Biochemist: The target is a bacterial protein annotated as a DSP-PTPase phosphatase fused to an NAD+ kinase domain, and this sequence may be just one domain of it: MLEDIKNYYQVNPNIATSGQPTSEQFQVIKNAGYETVINLALPTSDQALANEAAIVTGLGMPYFNIPVVWEAPKLDDVRWFFSVMEALKERKVWVHCAVNKRVSCFVYLYQKYGLNLSEKDARYPMYNIWQPNEIWQHFIFEVGDFYERQKLAND

The starting design is a 67-residue minibinder: MESIKDYLKKKFLAKGYTEEEFEKFYKFNPAYFEFLEEHKDEMSEKEKEEIFQSSYDVAMGLDNSDQ

Backbone model:
């Protein structure tokens, strides 16, 4: 079942997040009606599945890998993620990394600055996963500052 | 019902934290702990233990992506 997938969290009806699924669990994801998979982990990480892209696409789902370095997340990673999420806004999307910590922060940023949810609503899924450490708290602030400035420049 | 602060403080002290060290950690994350207090009645004992372990890992600088 979906609940057995590592650190699974249902963000809203269309967005689910997790840590690394097993090969077999991608079939469970497909059967639950998910239409695409976004992986934020590095393909070289210890938990990475060999041939994950082949597994996911073999099930008929498009596959996106936006590799986010744990110790050095970048603004450009978030901008890629926003672009992919916007393209998929009408679809059920599964987003994963190794343990859902990176994903929880990226989804927070997307909910806050891409979907304009309140701070409290946007942070709720992330806080169900973890208390972001100093690196990720600083990153969240810097990305938020960028999007706040972007909003003012475009208005 | 025991506050999440009192629960976590007890657990941190058992691991060797002083009260002063715990209060310093607690004060730097008020929004997270506010969230925990708001949801404490929905948490099982297993979930509270998981929260302790996660918070302790962050406080000790031991959290990672399970590389």
């Amino acid at each position: 079942m979906l609940e057995d997938i590592k650190n699974y969290y249902q963000v809203n009806p269309n967005i689910a997040t997790s840590g690394q699924p097993t090969s077999e669990q991608f079939q469970v994801i497909k059967n639950a009606g998910y239409e695409t998979v976004i992986n934020l982990a590095l393909p070289t990480s210890d938990q990475a599945l060999a041939n994950e892209a082949a597994i996911v696409t073999g099930l008929g789902m498009p596959y996106f890998n936006i590799p986010v370095v744990w110790e050095a997340p970048k603004l450009d990673d978030v901008r890629w993620f926003f672009s992919v999420m916007e393209a998929l806004k009408e679809r059920k999307v599964w987003v994963h990394c190794a343990v859902n910590k990176r994903v929880s922060c990226f989804v927070y940023l997307y909910q806050k600055y891409g979907l304009n949810l309140s701070e409290k609503d946007a942070r709720y899924p992330m806080y169900n996963i973890w208390q972001p450490n100093e690196i990720w708290q600083h990153f969240i602030f810097e990305v938020g500052d960028f999007y706040e400035r972007q909003k003012l420049a475009n208005d | 019902m025991e506050s999440i602060k009192d629960y976590l403080k007890k657990k941190f002290l058992a691991k060797g934290y002083t009260e002063e060290e715990f209060e310093k950690f607690y004060k730097f994350n008020p929004a997270y702990f506010e969230f925990l207090e708001e949801h404490k009645d929905e948490m099982s004992e297993k979930e509270k233990e998981e929260i302790f372990q996660s918070s302790y890992d962050v406080a000790m600088g031991l959290d990672n992506s399970d590389q």

Where does it sit?

Structural biologist: Binder helix 3 lies along target K120, Y124 and Y127, beside the target loop bearing W130, Q131 and N133. The binder's C-terminal tail reaches target W70 and V99. All structures and binding changes here are computed predictions, not measurements.

Biochemist: Would the binder mutations V58T and N64W likely compromise its hold on the target?

Structural biologist: V58, in helix 4, rests against target N133, while N64 in the tail grazes target W70, V99 and K101. Yes, the predicted hold weakens, so the start remains our reference, the best design so far. No reliable pose emerges to show which mutation is responsible.

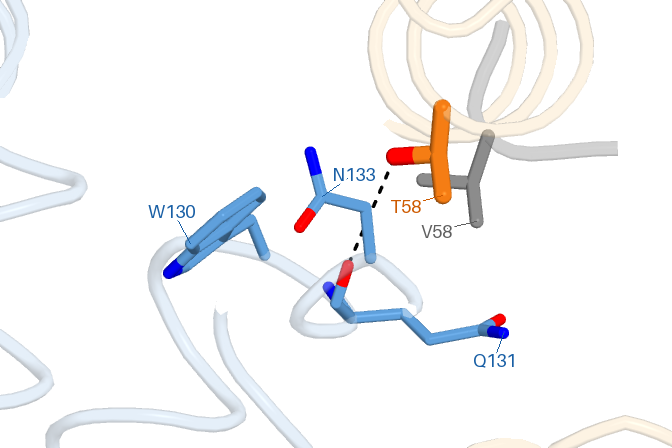
V58T near target W130, Q131 and N133, with the old side chain gray, the new one orange and target residues blue. Each close-up shows one of several predicted models, with close polar atoms joined by dashes; a bond that most other predictions lack is treated as absent in the text.

Biochemist: How would you categorise A31Y with D63H: affinity-enhancing, reducing or neutral?

Structural biologist: A31, in helix 3, brushes target R123 and Y127. D63, in the tail, lies against target W130 and hydrogen-bonds to target N133. The pair is predicted to reduce affinity. Its placement is uncertain, so a lost hydrogen bond or crowding by tyrosine is only a guess.

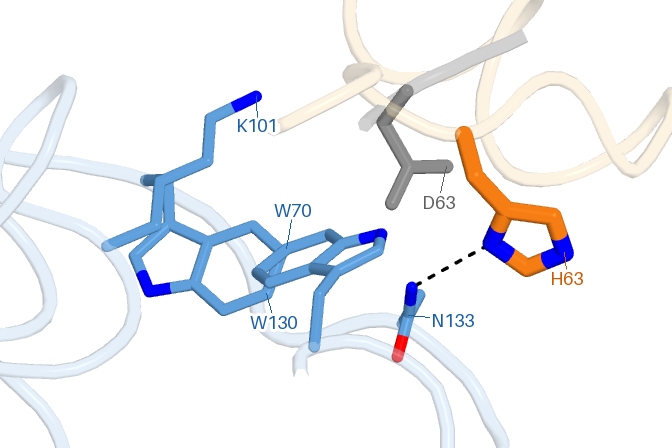
D63H with target W70, K101, W130 and N133.

Biochemist: Sort E47K with S65E into a bin: stronger binder, weaker binder or no change.

Structural biologist: E47, in helix 4, has no lasting target contact, and S65 in the tail leans on target W70. A far stronger binder, by prediction, and the new reference. K47 hydrogen-bonds to the backbone of target N128. E65 nestles against target W70 and A98, forms a salt bridge with target R102, and hydrogen-bonds to the target backbone from V99 through R102. Backbone amides beside an arginine make a classic anion pocket, which probably suits glutamate, though this candidate cannot separate the two mutations.

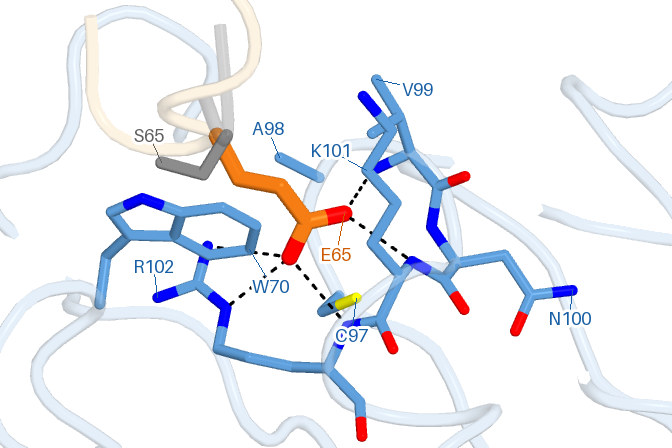
S65E with target W70 and the stretch from C97 to R102.

Biochemist: Can you tell me whether E38D with E65L improves or worsens binding?

Structural biologist: E38, in helix 3, forms a salt bridge with target K120, and E65 occupies that pocket. Predicted binding worsens. Neither new residue keeps a steady contact. Aspartate is probably too short for the bridge, and leucine offers the pocket neither charge nor side-chain hydrogen bonds.

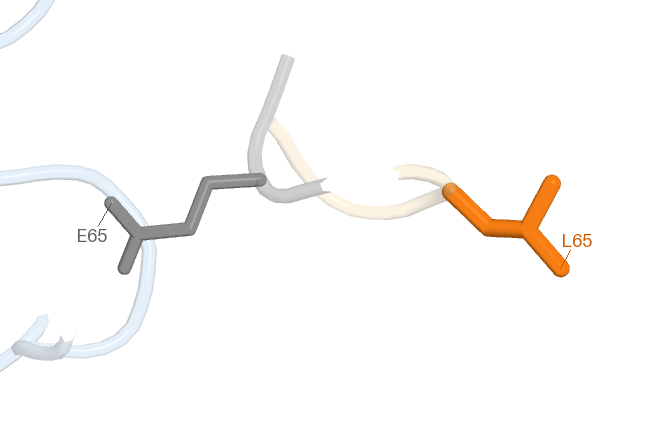
E65L, with the old binder laid onto the new pose.

Biochemist: If a candidate with A31I and E38Y were built, would it beat the reference?

Structural biologist: A31 only skims target R123 and Y127, while E38 pairs with target K120. Probably not; it is expected to fall short. I31 settles against target Y127, but Y38 finds no stable partner. The added hydrophobic contact apparently fails to make up for the changes elsewhere.

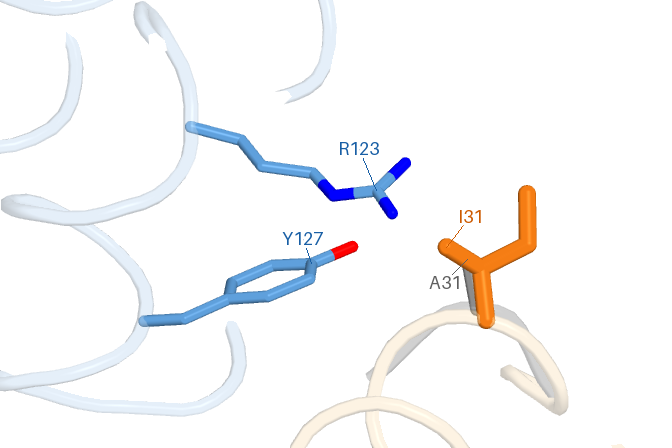
A31I beside target R123 and Y127.

Biochemist: Label F28E with A31E as a gain, a loss or neutral for binding.

Structural biologist: F28, in helix 2, lies against target N133, E134 and Q137, and A31 sits at the edge of target R123 and Y127. Neutral in the prediction, so the reference stands. E28 comes near the like charge of target E134, and E31 remains marginal. Meanwhile binder N29 gains hydrogen bonds to target Q131 and Q137, and binder E34 bridges to target R123, perhaps offsetting the repulsion.

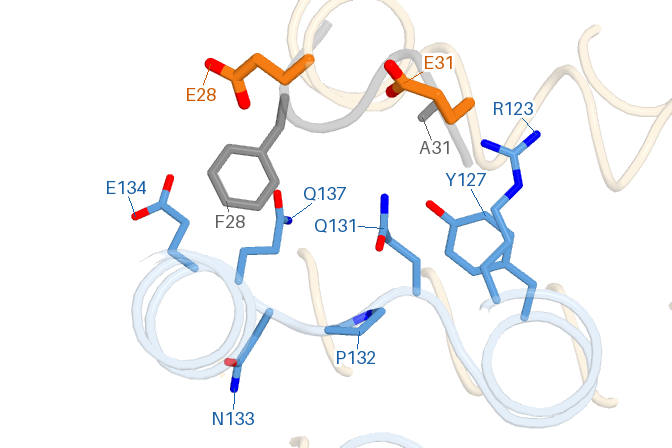
F28E and A31E with target R123, Y127, N133, E134 and Q137.

Biochemist: Would F35M with E65G be likely to loosen the binder's grip?

Structural biologist: F35, in helix 3, presses on target Y124 and Y127, and E65 fills the pocket by target R102. Yes, the modelled grip loosens. M35 still meets both tyrosines, whereas G65 manages only a backbone hydrogen bond to target R102. That points to the missing carboxylate, although methionine may contribute.

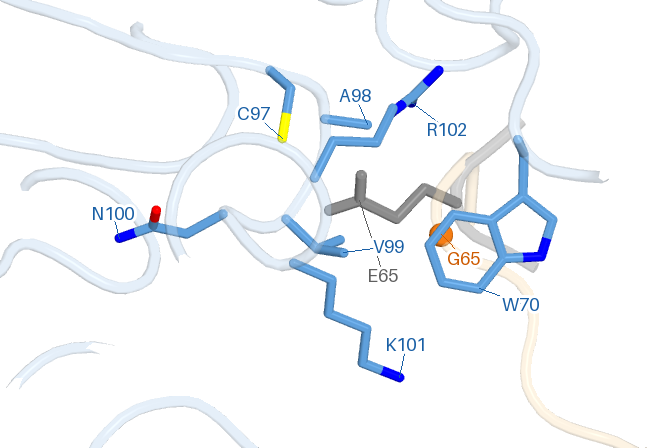
E65G with target W70 and residues C97 through R102.

Biochemist: Is E38M with E42D affinity-enhancing, affinity-reducing or affinity-neutral?

Structural biologist: Both sit in helix 3, where E38 bridges to target K120 and E42 just reaches target Y124. Affinity-reducing, as computed. Neither replacement engages the target consistently. Removing one charge and shortening the other side chain plausibly leaves this end of the helix less well anchored.

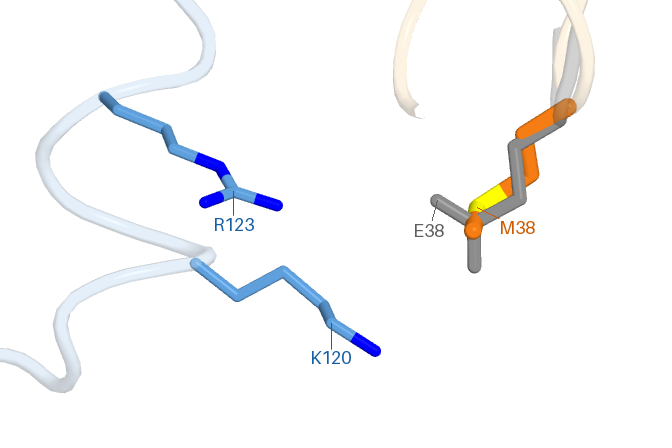
E38M near target K120 and R123.

Biochemist: Which bin takes Y32R with E38S: stronger, weaker or unchanged?

Structural biologist: Y32, in helix 3, is tucked against target Y127, W130 and Q131, and E38 has its bridge to target K120. Far weaker, the prediction says. There is no trustworthy pose to inspect, but arginine may be a poor substitute for a ring in that aromatic setting, and serine cannot form the salt bridge.

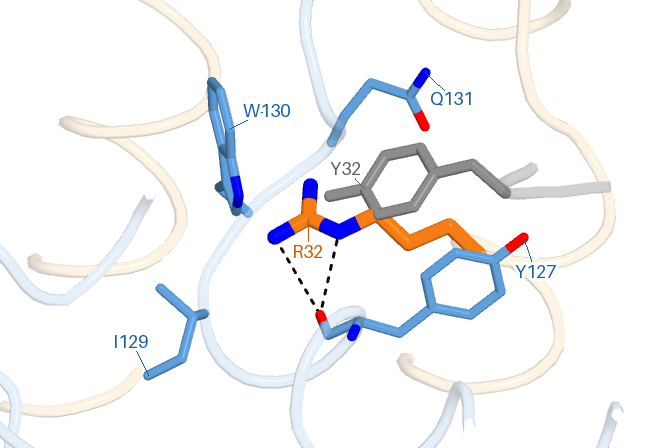
Y32R with target Y127, I129, W130 and Q131.

Biochemist: Does Y17A with E50K improve binding or worsen it?

Structural biologist: Neither Y17, in a loop, nor E50, in helix 4, has a steady target contact. Predicted binding improves greatly, and this becomes the reference, keeping K47 and E65. A17 stays off the interface, and K50 merely grazes target N7. Elsewhere, binder N29 gains hydrogen bonds to target Q131 and Q137, binder A31 closes on target Y127, and binder F28 loses its packing. The binder may be reseating, but the mutated residues' own contacts don't explain so large a gain.

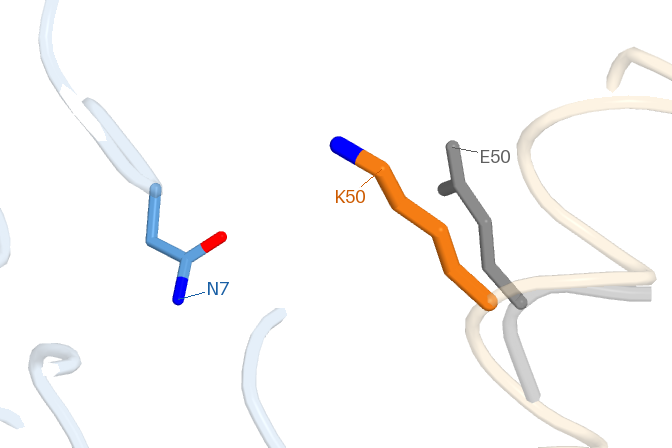
E50K with target N7.

Biochemist: Supposing F35Y with K47G were made, would it outdo this reference?

Structural biologist: F35 rests on target Y124 and Y127, and K47 bonds to the backbone of target N128. Probably not; they are predicted to be about even, so neither mutation is kept. Y35 contacts target R123 and Y127 and hydrogen-bonds to target N128, while G47 loses contact. The hydroxyl may compensate for the lysine, helped by new contacts from binder I51 and S54.

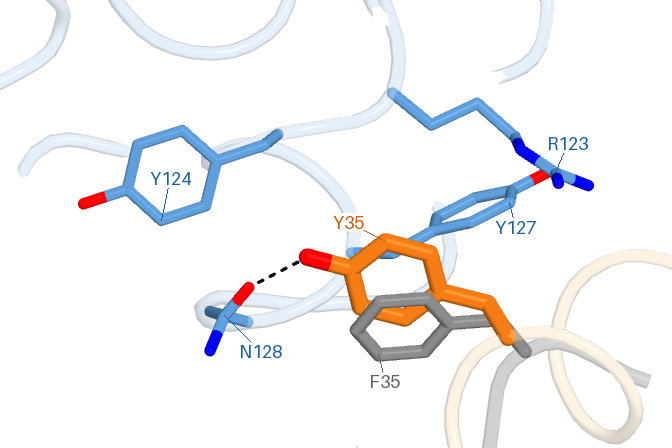
F35Y with target R123, Y124, Y127 and N128.

Biochemist: Gain, loss or neutral for K46E with S54D?

Structural biologist: Both are in helix 4, where K46 has no regular partner on the target and S54 lightly touches target I129 and W130. A predicted loss. E46 remains unengaged. D54 forms a salt bridge with target K101, but binder E65 loses its bridge to target R102, and binder D66 and Q67 lose hydrogen bonds. The new pairing may come at the tail's expense.

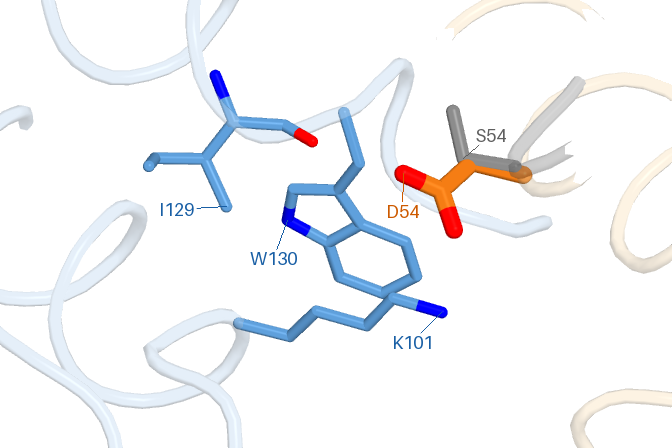
S54D with target K101, I129 and W130.

Biochemist: Would E38D with N64S compromise the hold?

Structural biologist: E38 pairs with target K120, and N64 now only brushes target W70. Unlikely; the computed hold stays about the same, and the reference is unchanged. S64 skims target W70 and K101, while D38 gives up the bridge. That bridge therefore seems dispensable here, at least with an acid still at position 38.

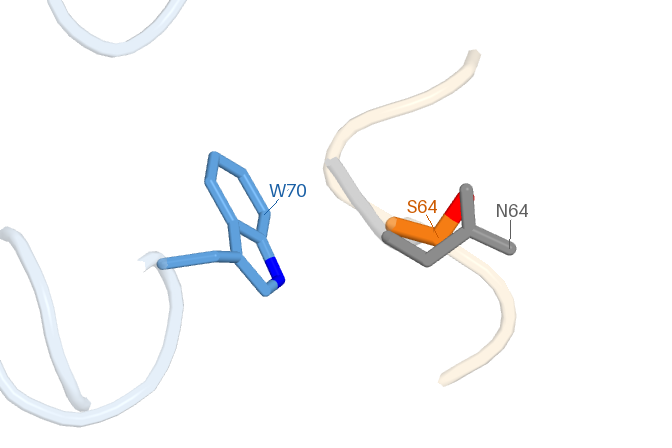
N64S beside target W70.

Biochemist: Which affinity category fits E38D with D66N?

Structural biologist: E38 again starts bridged to target K120. D66, in the tail, hydrogen-bonds to target Q47 through backbone and side chain, but lies near the like charge of target D46. Affinity-neutral, as modelled, and not carried forward. D38 scarcely reaches target K120, and N66 keeps only the backbone bond. Relief from repulsion may balance the lost interactions.

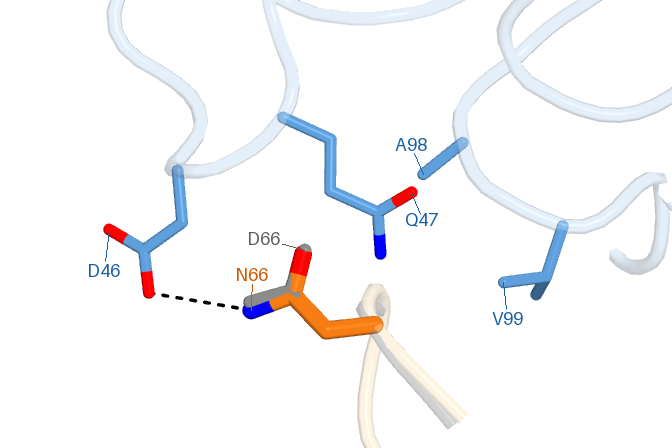
D66N with target D46, Q47, A98 and V99.

Biochemist: Where would you sort A31V with Y32S: stronger, weaker or no change?

Structural biologist: Both original residues lean on target Y127, and Y32 also meets target W130 and Q131. A far weaker binder is predicted. V31 keeps its contact. S32 still touches target Y127 and hydrogen-bonds to target Q131, but no longer reaches target W130. Binder N29 lets go of target Q131, and binder E34 of target R123. Losing the ring probably unsettles the whole patch, though valine could share the blame.

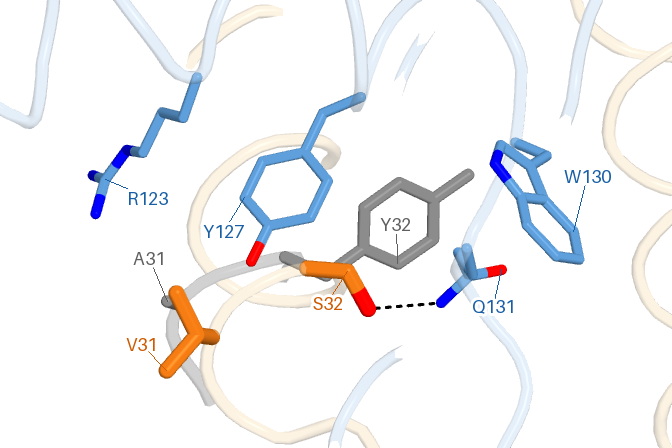
Y32S and A31V with target R123, Y127, W130 and Q131.

Biochemist: Can you say whether E65T with D66N helps or hurts binding?

Structural biologist: E65 lies against target W70 and bridges to target R102, while D66 bonds to target Q47. It hurts, by prediction. T65 only grazes target W70, and N66 shifts onto that tryptophan. Since D66N is tolerated alongside E38D, the missing glutamate is the likelier cause.

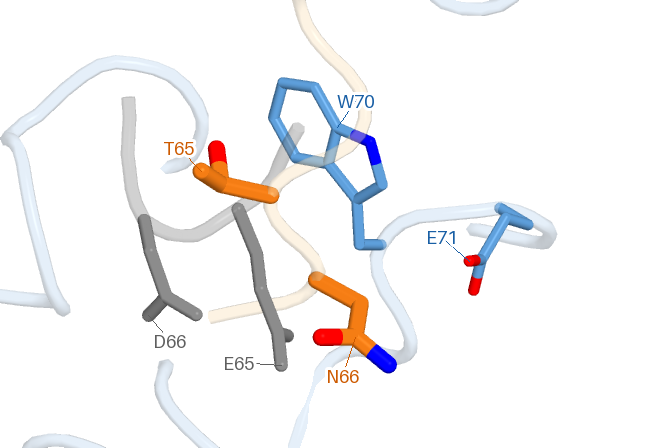
D66N and E65T near target W70 and E71, with the old binder laid onto the new pose.

Biochemist: Would a candidate built with Y32F and S54D beat the reference?

Structural biologist: Y32 sits against target Y127, W130 and Q131, and S54 brushes target I129 and W130. Probably not; its predicted binding falls short. F32 loses target W130, D54 again bridges to target K101, and binder D66 again loses a hydrogen bond to target Q47. Both candidates with S54D fare worse, so the cost of removing the hydroxyl remains unclear.

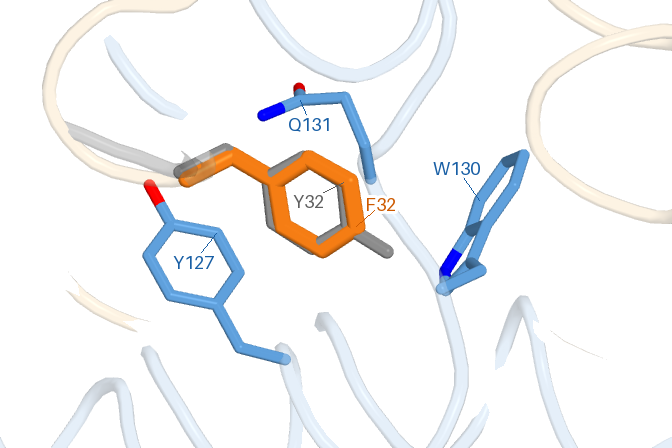
Y32F with target Y127, W130 and Q131.

Biochemist: What label goes on K47E with E65D: gain, loss or neutral?

Structural biologist: K47 bonds to the backbone of target N128, and E65 contacts target W70 and R102. A large predicted loss. E47 disengages, and D65 keeps target W70 but loses the salt bridge, while binder D66 and Q67 lose backbone hydrogen bonds. Aspartate seems to lack the necessary reach, and the charge reversal at 47 may add to the cost.

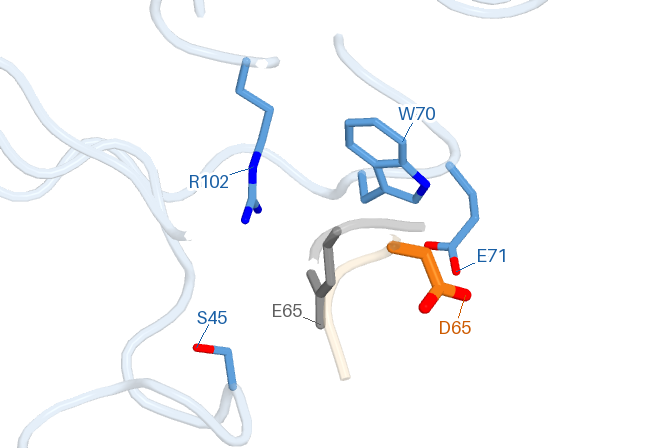
E65D with target S45, W70, E71 and R102.

Biochemist: Which design comes out best overall?

Structural biologist: The one carrying Y17A, E47K, E50K and S65E, which has a confidently modelled interface and is predicted to bind far better than the start: MESIKDYLKKKFLAKGATEEEFEKFYKFNPAYFEFLEEHKDEMSEKKKEKIFQSSYDVAMGLDNEDQ

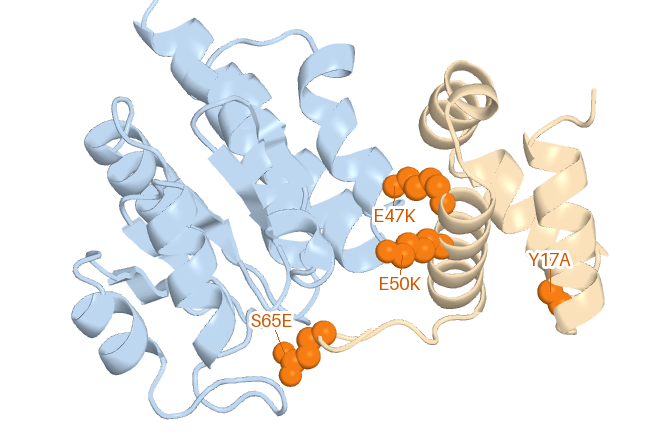
The final complex, with the target pale blue, the binder pale orange and side chains that differ from the start as orange spheres.

Biochemist: So what does this target want from a binder?

Structural biologist: The mutations come in pairs, so individual roles are inferences. The predictions favor glutamate at binder position 65, with the charge and length to reach target R102. They favor tyrosine at 32 against target Y127, W130 and Q131, supported by phenylalanine or tyrosine at 35 and hydrogen bonds from binder N29. An acid suits 38, and lysines at 47 and 50 accompany the large gains, although K47 can go when Y35 is present.

The predictions argue against shortening or neutralising binder E65, replacing the ring at 32, or removing the charge at 38. Larger hydrophobic residues at 31 appear only in candidates that fare worse. So does aspartate at 54, whose new salt bridge seems to cost the tail its own contacts.